The target, the sugar-specific transcriptional regulator TrmB from Haloferacales: MQQTTQSAQSTTVPRAVQSPRAKLVYLYLATHGATTLAELETALDMKKLSLYSILRTLVDRSFVTHDAEHYEIRSR

The starting binder, a 118-residue nanobody: EVQLQASGGGLVQPGGSLRLSCAASGIDLGLMITSWYRQAPGKQREVVATITMSGNTNYQDSVEGRFTISRDMAKNTVYLQMNSLKPEDTAVYFCNAIVVGDDVEAYWGQGTQVTVSS

This is the structural model for those sequences.
């Protein structure tokens, strides 16, 4: 039985996002919406440098958008 | 394999309380970030409360101080204690888990209806 509750947020990680930490960041944004770096640091127990590196990659790869202080999954 | 079963919804008067349960199987709570979501008729699903793998919690502004997310590791169950309920809390409530195993995936439980009406 397939349940499709599709919205602008995806719960499936793109295949190009391979590292466990990058997947975690992606899925958190996909399920929680627009989120700041500080909130991600607390929620995922990750250091800012690690988060910045992951988020930069996700933004460069167009999986995530960055608007002011918030990061959010890019709509498809 | 991972399954989430939400229960505990019902009809309650304004000011009342309910406790929702999300029983997990197939994985330990220590490997999950668990969130409660709600969806009111005609509205988008929204996150209400989250408990992280380390046990940290956060809440949507509109429920902070009234709702408490917690977990019982022995029963592998996450709870949402909802106090001081208002008509605007009426919605179908869902639990969601981000599971950190060999792969990282998100899972959804079936919804449980909460109705706050006099």
């Amino acid at each position: 039985m397939q349940q499709t509750t599709q919205s602008a947020q995806s719960t499936t990680v793109p295949r190009a996002v391979q590292s466990p930490r990058a997947k975690l960041v992606y899925l958190y944004l996909a399920t929680h919406g627009a989120t700041t770096l500080a909130e991600l640091e607390t929620a995922l127990d990750m250091k800012k440098l690690s988060l910045y590196s992951i988020l930069r990659t996700l933004v460069d790869r167009s999986f995530v958008t960055h608007d002011a202080e918030h990061y959010e999954i890019r709509s498809r | 394999e991972v399954q989430l079963q939400a229960s505990g919804g019902g009809l309650v008067q304004p000011g009342g309380s309910l406790r929702l349960s999300c029983a997990a199987s197939g994985i330990d709570l220590g490997l999950m970030i668990t969130s409660w979501y709600r969806q009111a008729p005609g509205k988008q699903r929204e996150v209400v409360a989250t408990i992280t793998m380390s046990g940290n919690t956060n809440y949507q502004d509109s429920v902070e101080g009234r709702f408490t997310i917690s977990r019982d590791m022995a029963k592998n169950t996450v709870y949402l204690q909802m106090n001081s309920l208002k008509p605007e809390d009426t919605a179908v409530y869902f639990c969601n888990a981000i599971v950190v195993g060999d792969d990282v995936e998100a899972y959804w439980g079936q919804g449980t209806q909460v109705t706050v009406s006099s």

The site lay mainly on the target's helices, from Pro20 to His32 and from Glu39 to Leu44, with loop residues such as Asp45 alongside. The nanobody's CDR3 covered the target's Lys23, Leu24, Leu27 and Tyr28, CDR1 and the framework met Thr31 and His32, and CDR2 reached Ala43. Numbering is sequential along each chain, without an antibody scheme. Every structure and binding effect described here was computed rather than measured.

The first step was T52S in CDR2, where the binder's Thr52 packed on the target's Ala43. Predicted affinity increased sharply, and the variant became the current lead. Ser52 kept that packing and hydrogen-bonded to the target's Asp45. The pose shifted, bringing the binder's Met53 backbone to Asp45 and its Ile33 to Leu24. Removing a methyl group probably let the loop settle closer.

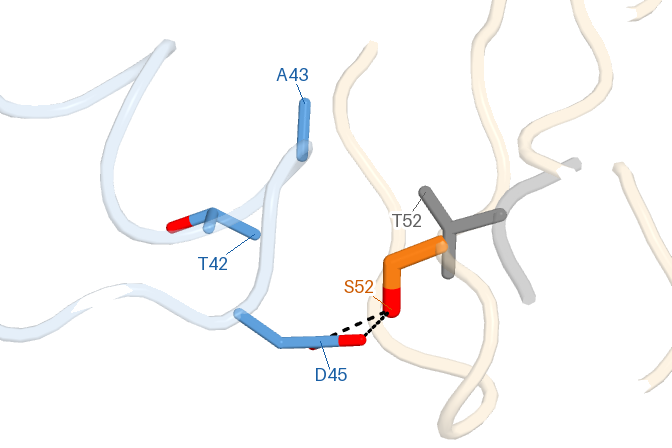
T52S beside the target's Thr42, Ala43 and Asp45, with the old side chain gray, the new one orange and target residues blue. Throughout, dashed lines are the polar contacts of just the one model drawn; the description keeps to bonds found in a majority of the models.

Step 2, N96Q, lengthened a CDR3 asparagine that only grazed the target's Thr31 and His32. By the model, this design was more likely to bind, and it took over as the current lead. Gln96 hydrogen-bonded to Thr31, suggesting that one extra methylene brought the amide within reach.

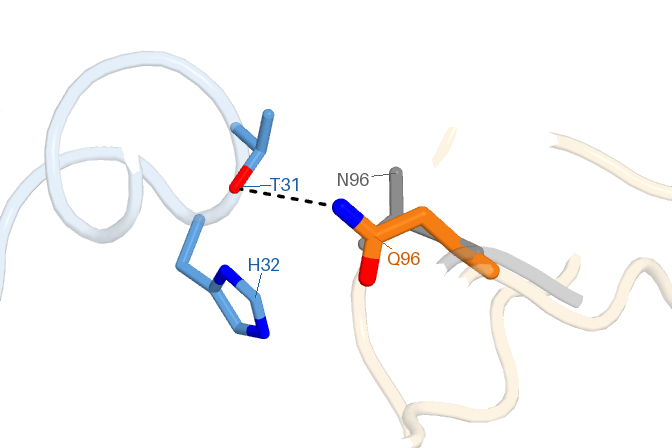
N96Q with the target's Thr31 and His32.

In step 3, T57A trimmed a CDR2 threonine that scarcely met the target's Thr42. Predicted affinity was essentially unchanged, and the current lead stayed. Alanine made just as little contact, so this side chain seemed to contribute little.

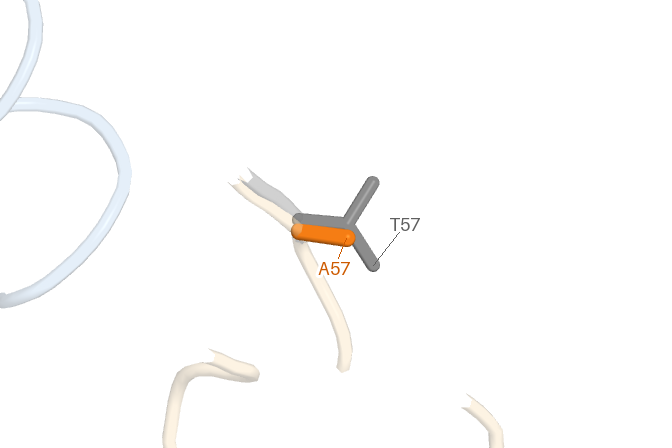
T57A, with no target residue near enough to be drawn.

Step 4 was N58D. The binder's Asn58 hydrogen-bonded to the backbone of the target's Glu39 and packed on Glu39 and Thr42. Predicted affinity decreased steeply. Aspartate has nearly the same shape but cannot donate a hydrogen bond, and its negative charge lay close to Glu39, where repulsion was likely.

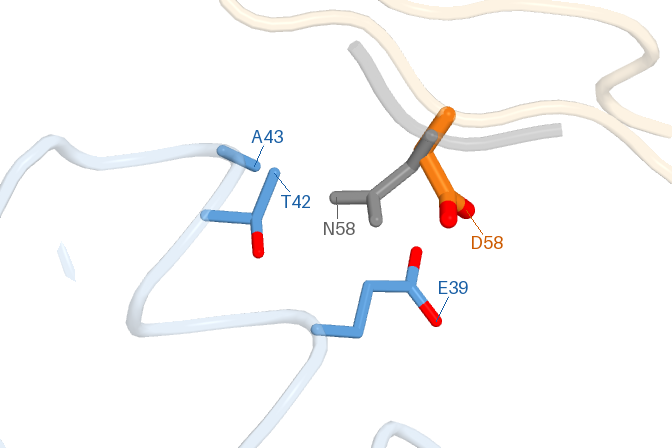
N58D with the target's Glu39, Thr42 and Ala43.

The substitution in step 5, S35K, replaced a CDR1 serine that hydrogen-bonded to the target's His32. The model judged the variant far less likely to bind. No reliable pose emerged, but a long, charged chain plausibly did not fit where a small hydroxyl had served.

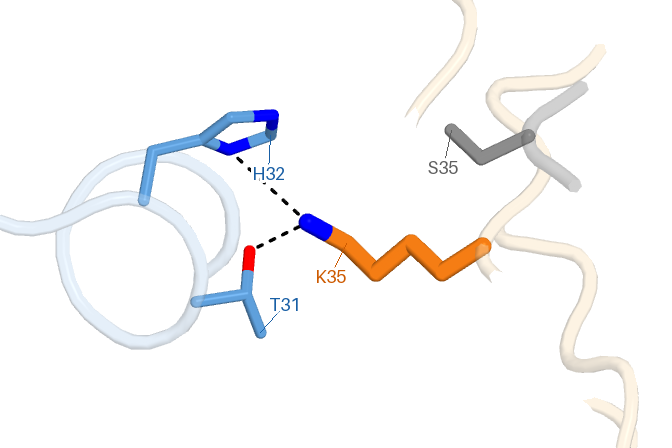
S35K with the target's Thr31 and His32.

Step 6 combined S35V, S54D and V104A. The binder's Ser35 bonded to the target's His32, Ser54 bonded to Asp45 through both backbone and side chain, and Val104 packed on Lys23 and Leu24. Together they caused a large decrease in predicted affinity, and the complex could not be modelled with confidence. A lost hydroxyl, an acid beside Asp45 or reduced packing could each have contributed.

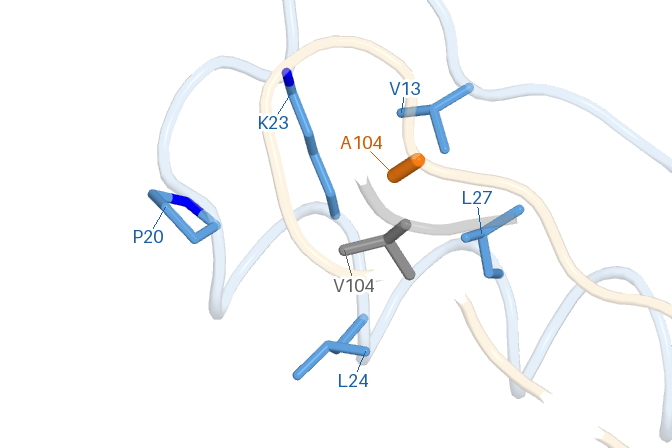
V104A with the target's Val13, Pro20, Lys23, Leu24 and Leu27.

In step 7, S52Y put an aromatic ring in place of the binder serine that contacted the target's Ala43 and Asp45. Binding became much less likely, by the model, which found no dependable pose. Tyrosine was probably too large for a position where even threonine had fared worse than serine.

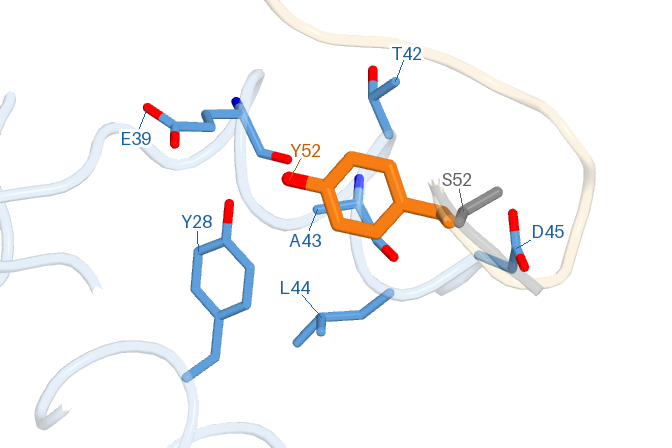
S52Y laid onto the current lead's pose, among target residues including Ala43 and Asp45.

Step 8 was T50H in CDR2. The binder's Thr50, hydrogen-bonded to the target's His32 at the start, now only brushed Tyr28, His32 and Ala43. Predicted affinity fell greatly. His50 gained a hydrogen bond to Tyr28 and packed on Ala43, but the binder lost its bonds from Met53 to Asp45 and from Asn58 to Glu39. The larger side chain apparently made its contacts at the expense of the rest of CDR2.

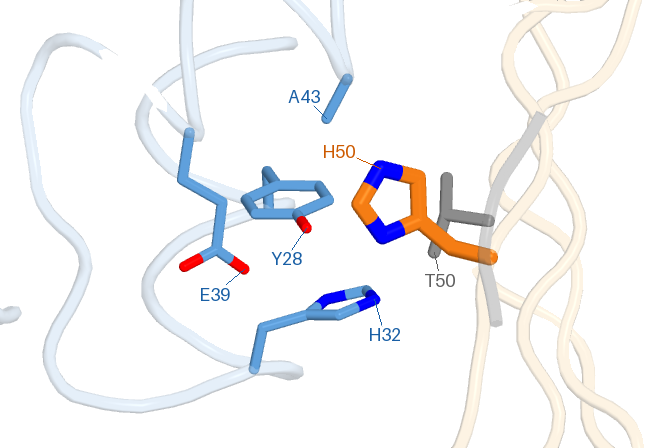
T50H with the target's Tyr28, His32, Glu39 and Ala43.

Step 9, S54Y, exchanged the binder serine that bonded twice to the target's Asp45. The variant was less likely to bind, by the model. Tyr54 kept the backbone hydrogen bond and packed on Asp45, but the side-chain bond disappeared. A ring against a carboxylate was presumably poor compensation for a well-placed hydroxyl.

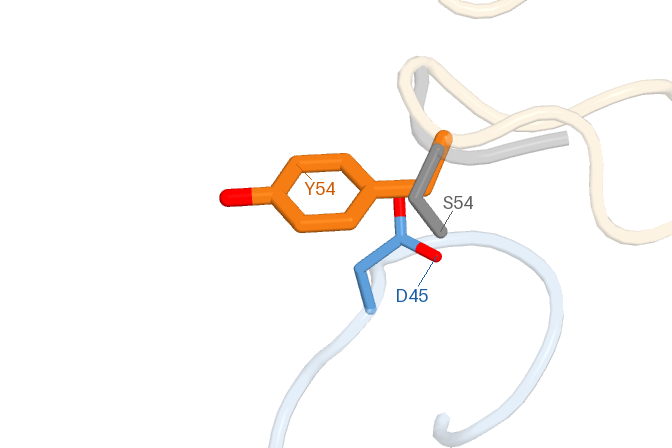
S54Y with the target's Asp45.

With S52H, step 10 returned to the binder serine facing the target's Ala43 and Asp45. The decrease in predicted affinity was large, and the placement of the binder was uncertain. Histidine can donate a hydrogen bond, so its bulk was the likelier problem.

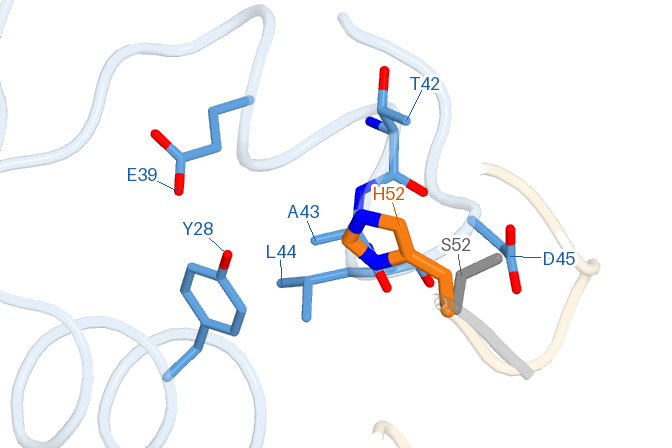
S52H laid onto the current lead's pose, among target residues including Ala43, Leu44 and Asp45.

Step 11 introduced I33K in CDR1, where isoleucine packed on the target's Leu24 and Leu44. The model rated binding far less likely and gave no trustworthy pose. Burying a charge against two leucines would be expected to be costly.

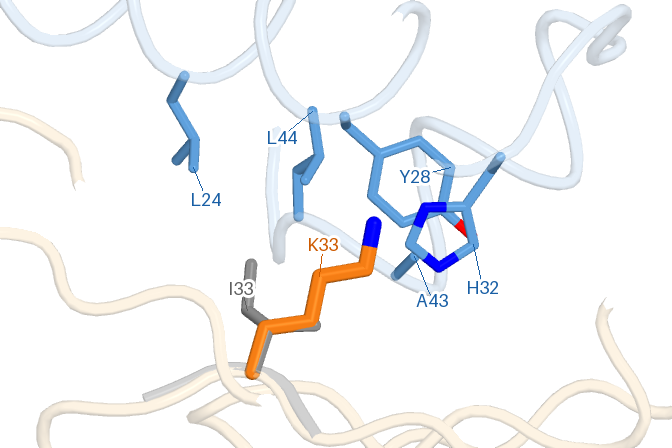
I33K laid onto the current lead's pose, near the target's Leu24, Tyr28 and Leu44.

Step 12 made three substitutions, T50I, D103E and E105D. The binder's Thr50 had only marginal contacts, Asp103 formed a salt bridge with the target's Lys23, and Glu105 grazed Leu27. Predicted affinity decreased. Ile50 packed on the target's His32 and Asp105 remained peripheral, while Glu103 held no stable contact and the binder's Asn58 stopped packing on Glu39. Losing the link to Lys23 may have mattered, but no substitution was tested alone.

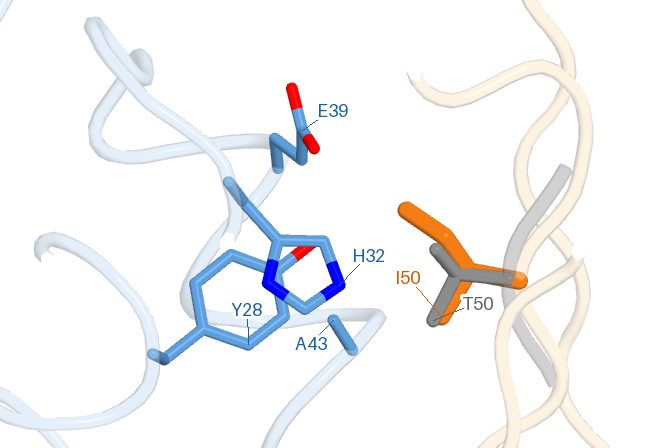
T50I with the target's Tyr28, His32, Glu39 and Ala43.

In step 13, S35R replaced the binder's hydroxyl partner for the target's His32 with arginine. Predicted affinity dropped heavily, and no convincing pose was found. As with the lysine and valine variants, the position had lost a small polar side chain, which it seemed to need.

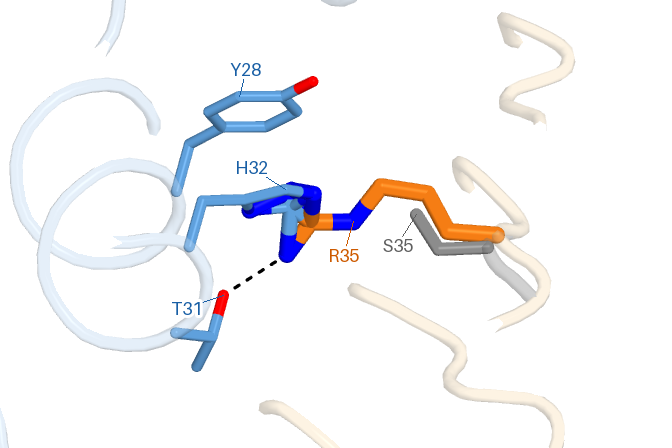
S35R with the target's Tyr28, Thr31 and His32.

Step 14 brought together I33V, D103N and V104P. The binder's Ile33 packed on the target's Leu24 and Leu44, Asp103 paired with Lys23, and Val104 packed on Lys23 and Leu24. The model found this variant more likely to bind, and it became the current lead. Val33 made only faint contacts, Asn103 held Lys23 by a hydrogen bond, Pro104 kept the packing, and the binder's Ser35 now also packed on His32. Proline may have stiffened CDR3, but the contacts did not clearly explain the gain, which belonged to the three substitutions jointly.

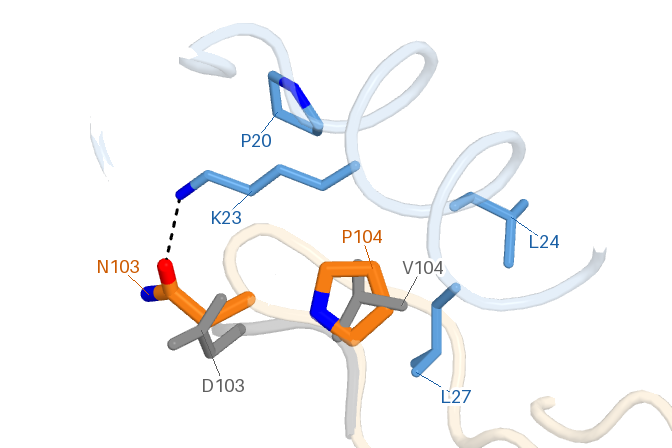
V104P and D103N with the target's Pro20, Lys23, Leu24 and Leu27.

Step 15 tried S52Y on this new lead, whose Ser52 still contacted the target's Ala43 and Asp45. Predicted affinity decreased markedly. This time a shifted pose was obtained, with Tyr52 packing on Thr42 and Ala43. The binder gained some packing elsewhere, but positions 52 and 53 lost their bonds to Asp45, and positions 35 and 37 their packing on His32. The ring seemed to pry CDR2 away from Asp45.

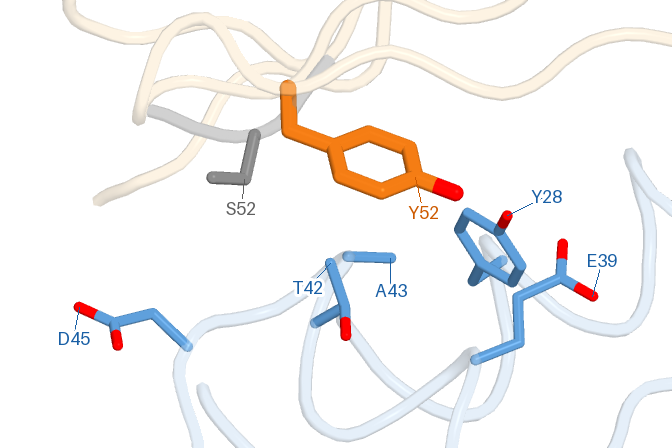
S52Y with the target's Tyr28, Glu39, Thr42, Ala43 and Asp45.

Step 16 combined S52D, V100A and A106N. The binder's Ser52 bonded to the target's Asp45, Val100 packed on Leu24, and Ala106 packed on Leu27. By the model, the result was far less likely to bind, and its pose was unresolved. An acid facing Asp45 and poorer nonpolar contact with the leucines were both plausible causes, which this step could not separate.

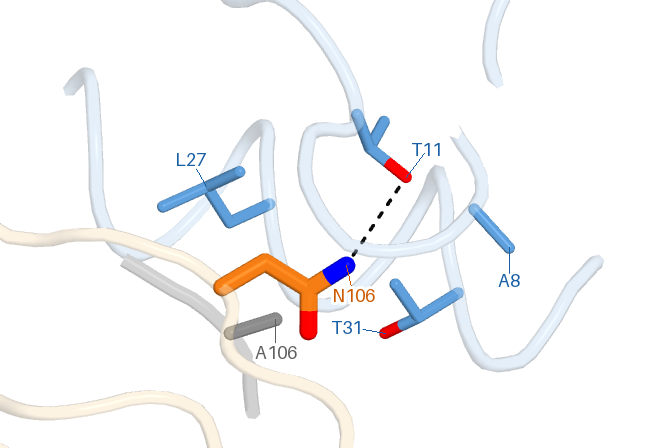
A106N with the target's Ala8, Thr11, Leu27 and Thr31.

The best design was the lead from step 14, carrying I33V, T52S, N96Q, D103N and V104P. Its interface was modelled with confidence, and it was predicted to be far more likely to bind than the starting nanobody.

Its sequence: EVQLQASGGGLVQPGGSLRLSCAASGIDLGLMVTSWYRQAPGKQREVVATISMSGNTNYQDSVEGRFTISRDMAKNTVYLQMNSLKPEDTAVYFCQAIVVGDNPEAYWGQGTQVTVSS

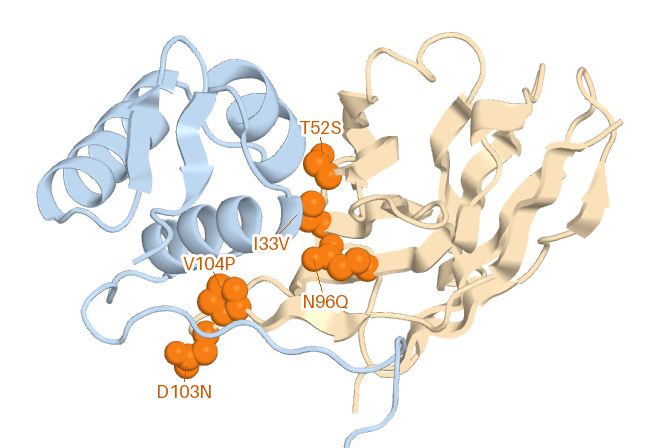
The final complex, with the target pale blue, the binder pale orange and the side chains that differ from the start as orange spheres.

Against this target, the predictions favor small, neutral hydrogen-bond donors in CDR2: serines at binder positions 52 and 54 for the target's Asp45, and asparagine at 58 for the Glu39 backbone. Around the target's Thr31 and His32, they favor the binder's Ser35 and Gln96, alongside framework Tyr37 and Val47. The target's Leu24, Leu27 and Tyr28 were covered by nonpolar CDR3 side chains at 98, 100, 104 and 106, while Lys23 accepted a short polar partner at 103 that did not have to be charged. The predictions disfavor acids near the target's Glu39 and probably Asp45, long positive side chains at binder positions 33 and 35, and rings at 50, 52 and 54, where new contacts did not make up for lost hydrogen bonds.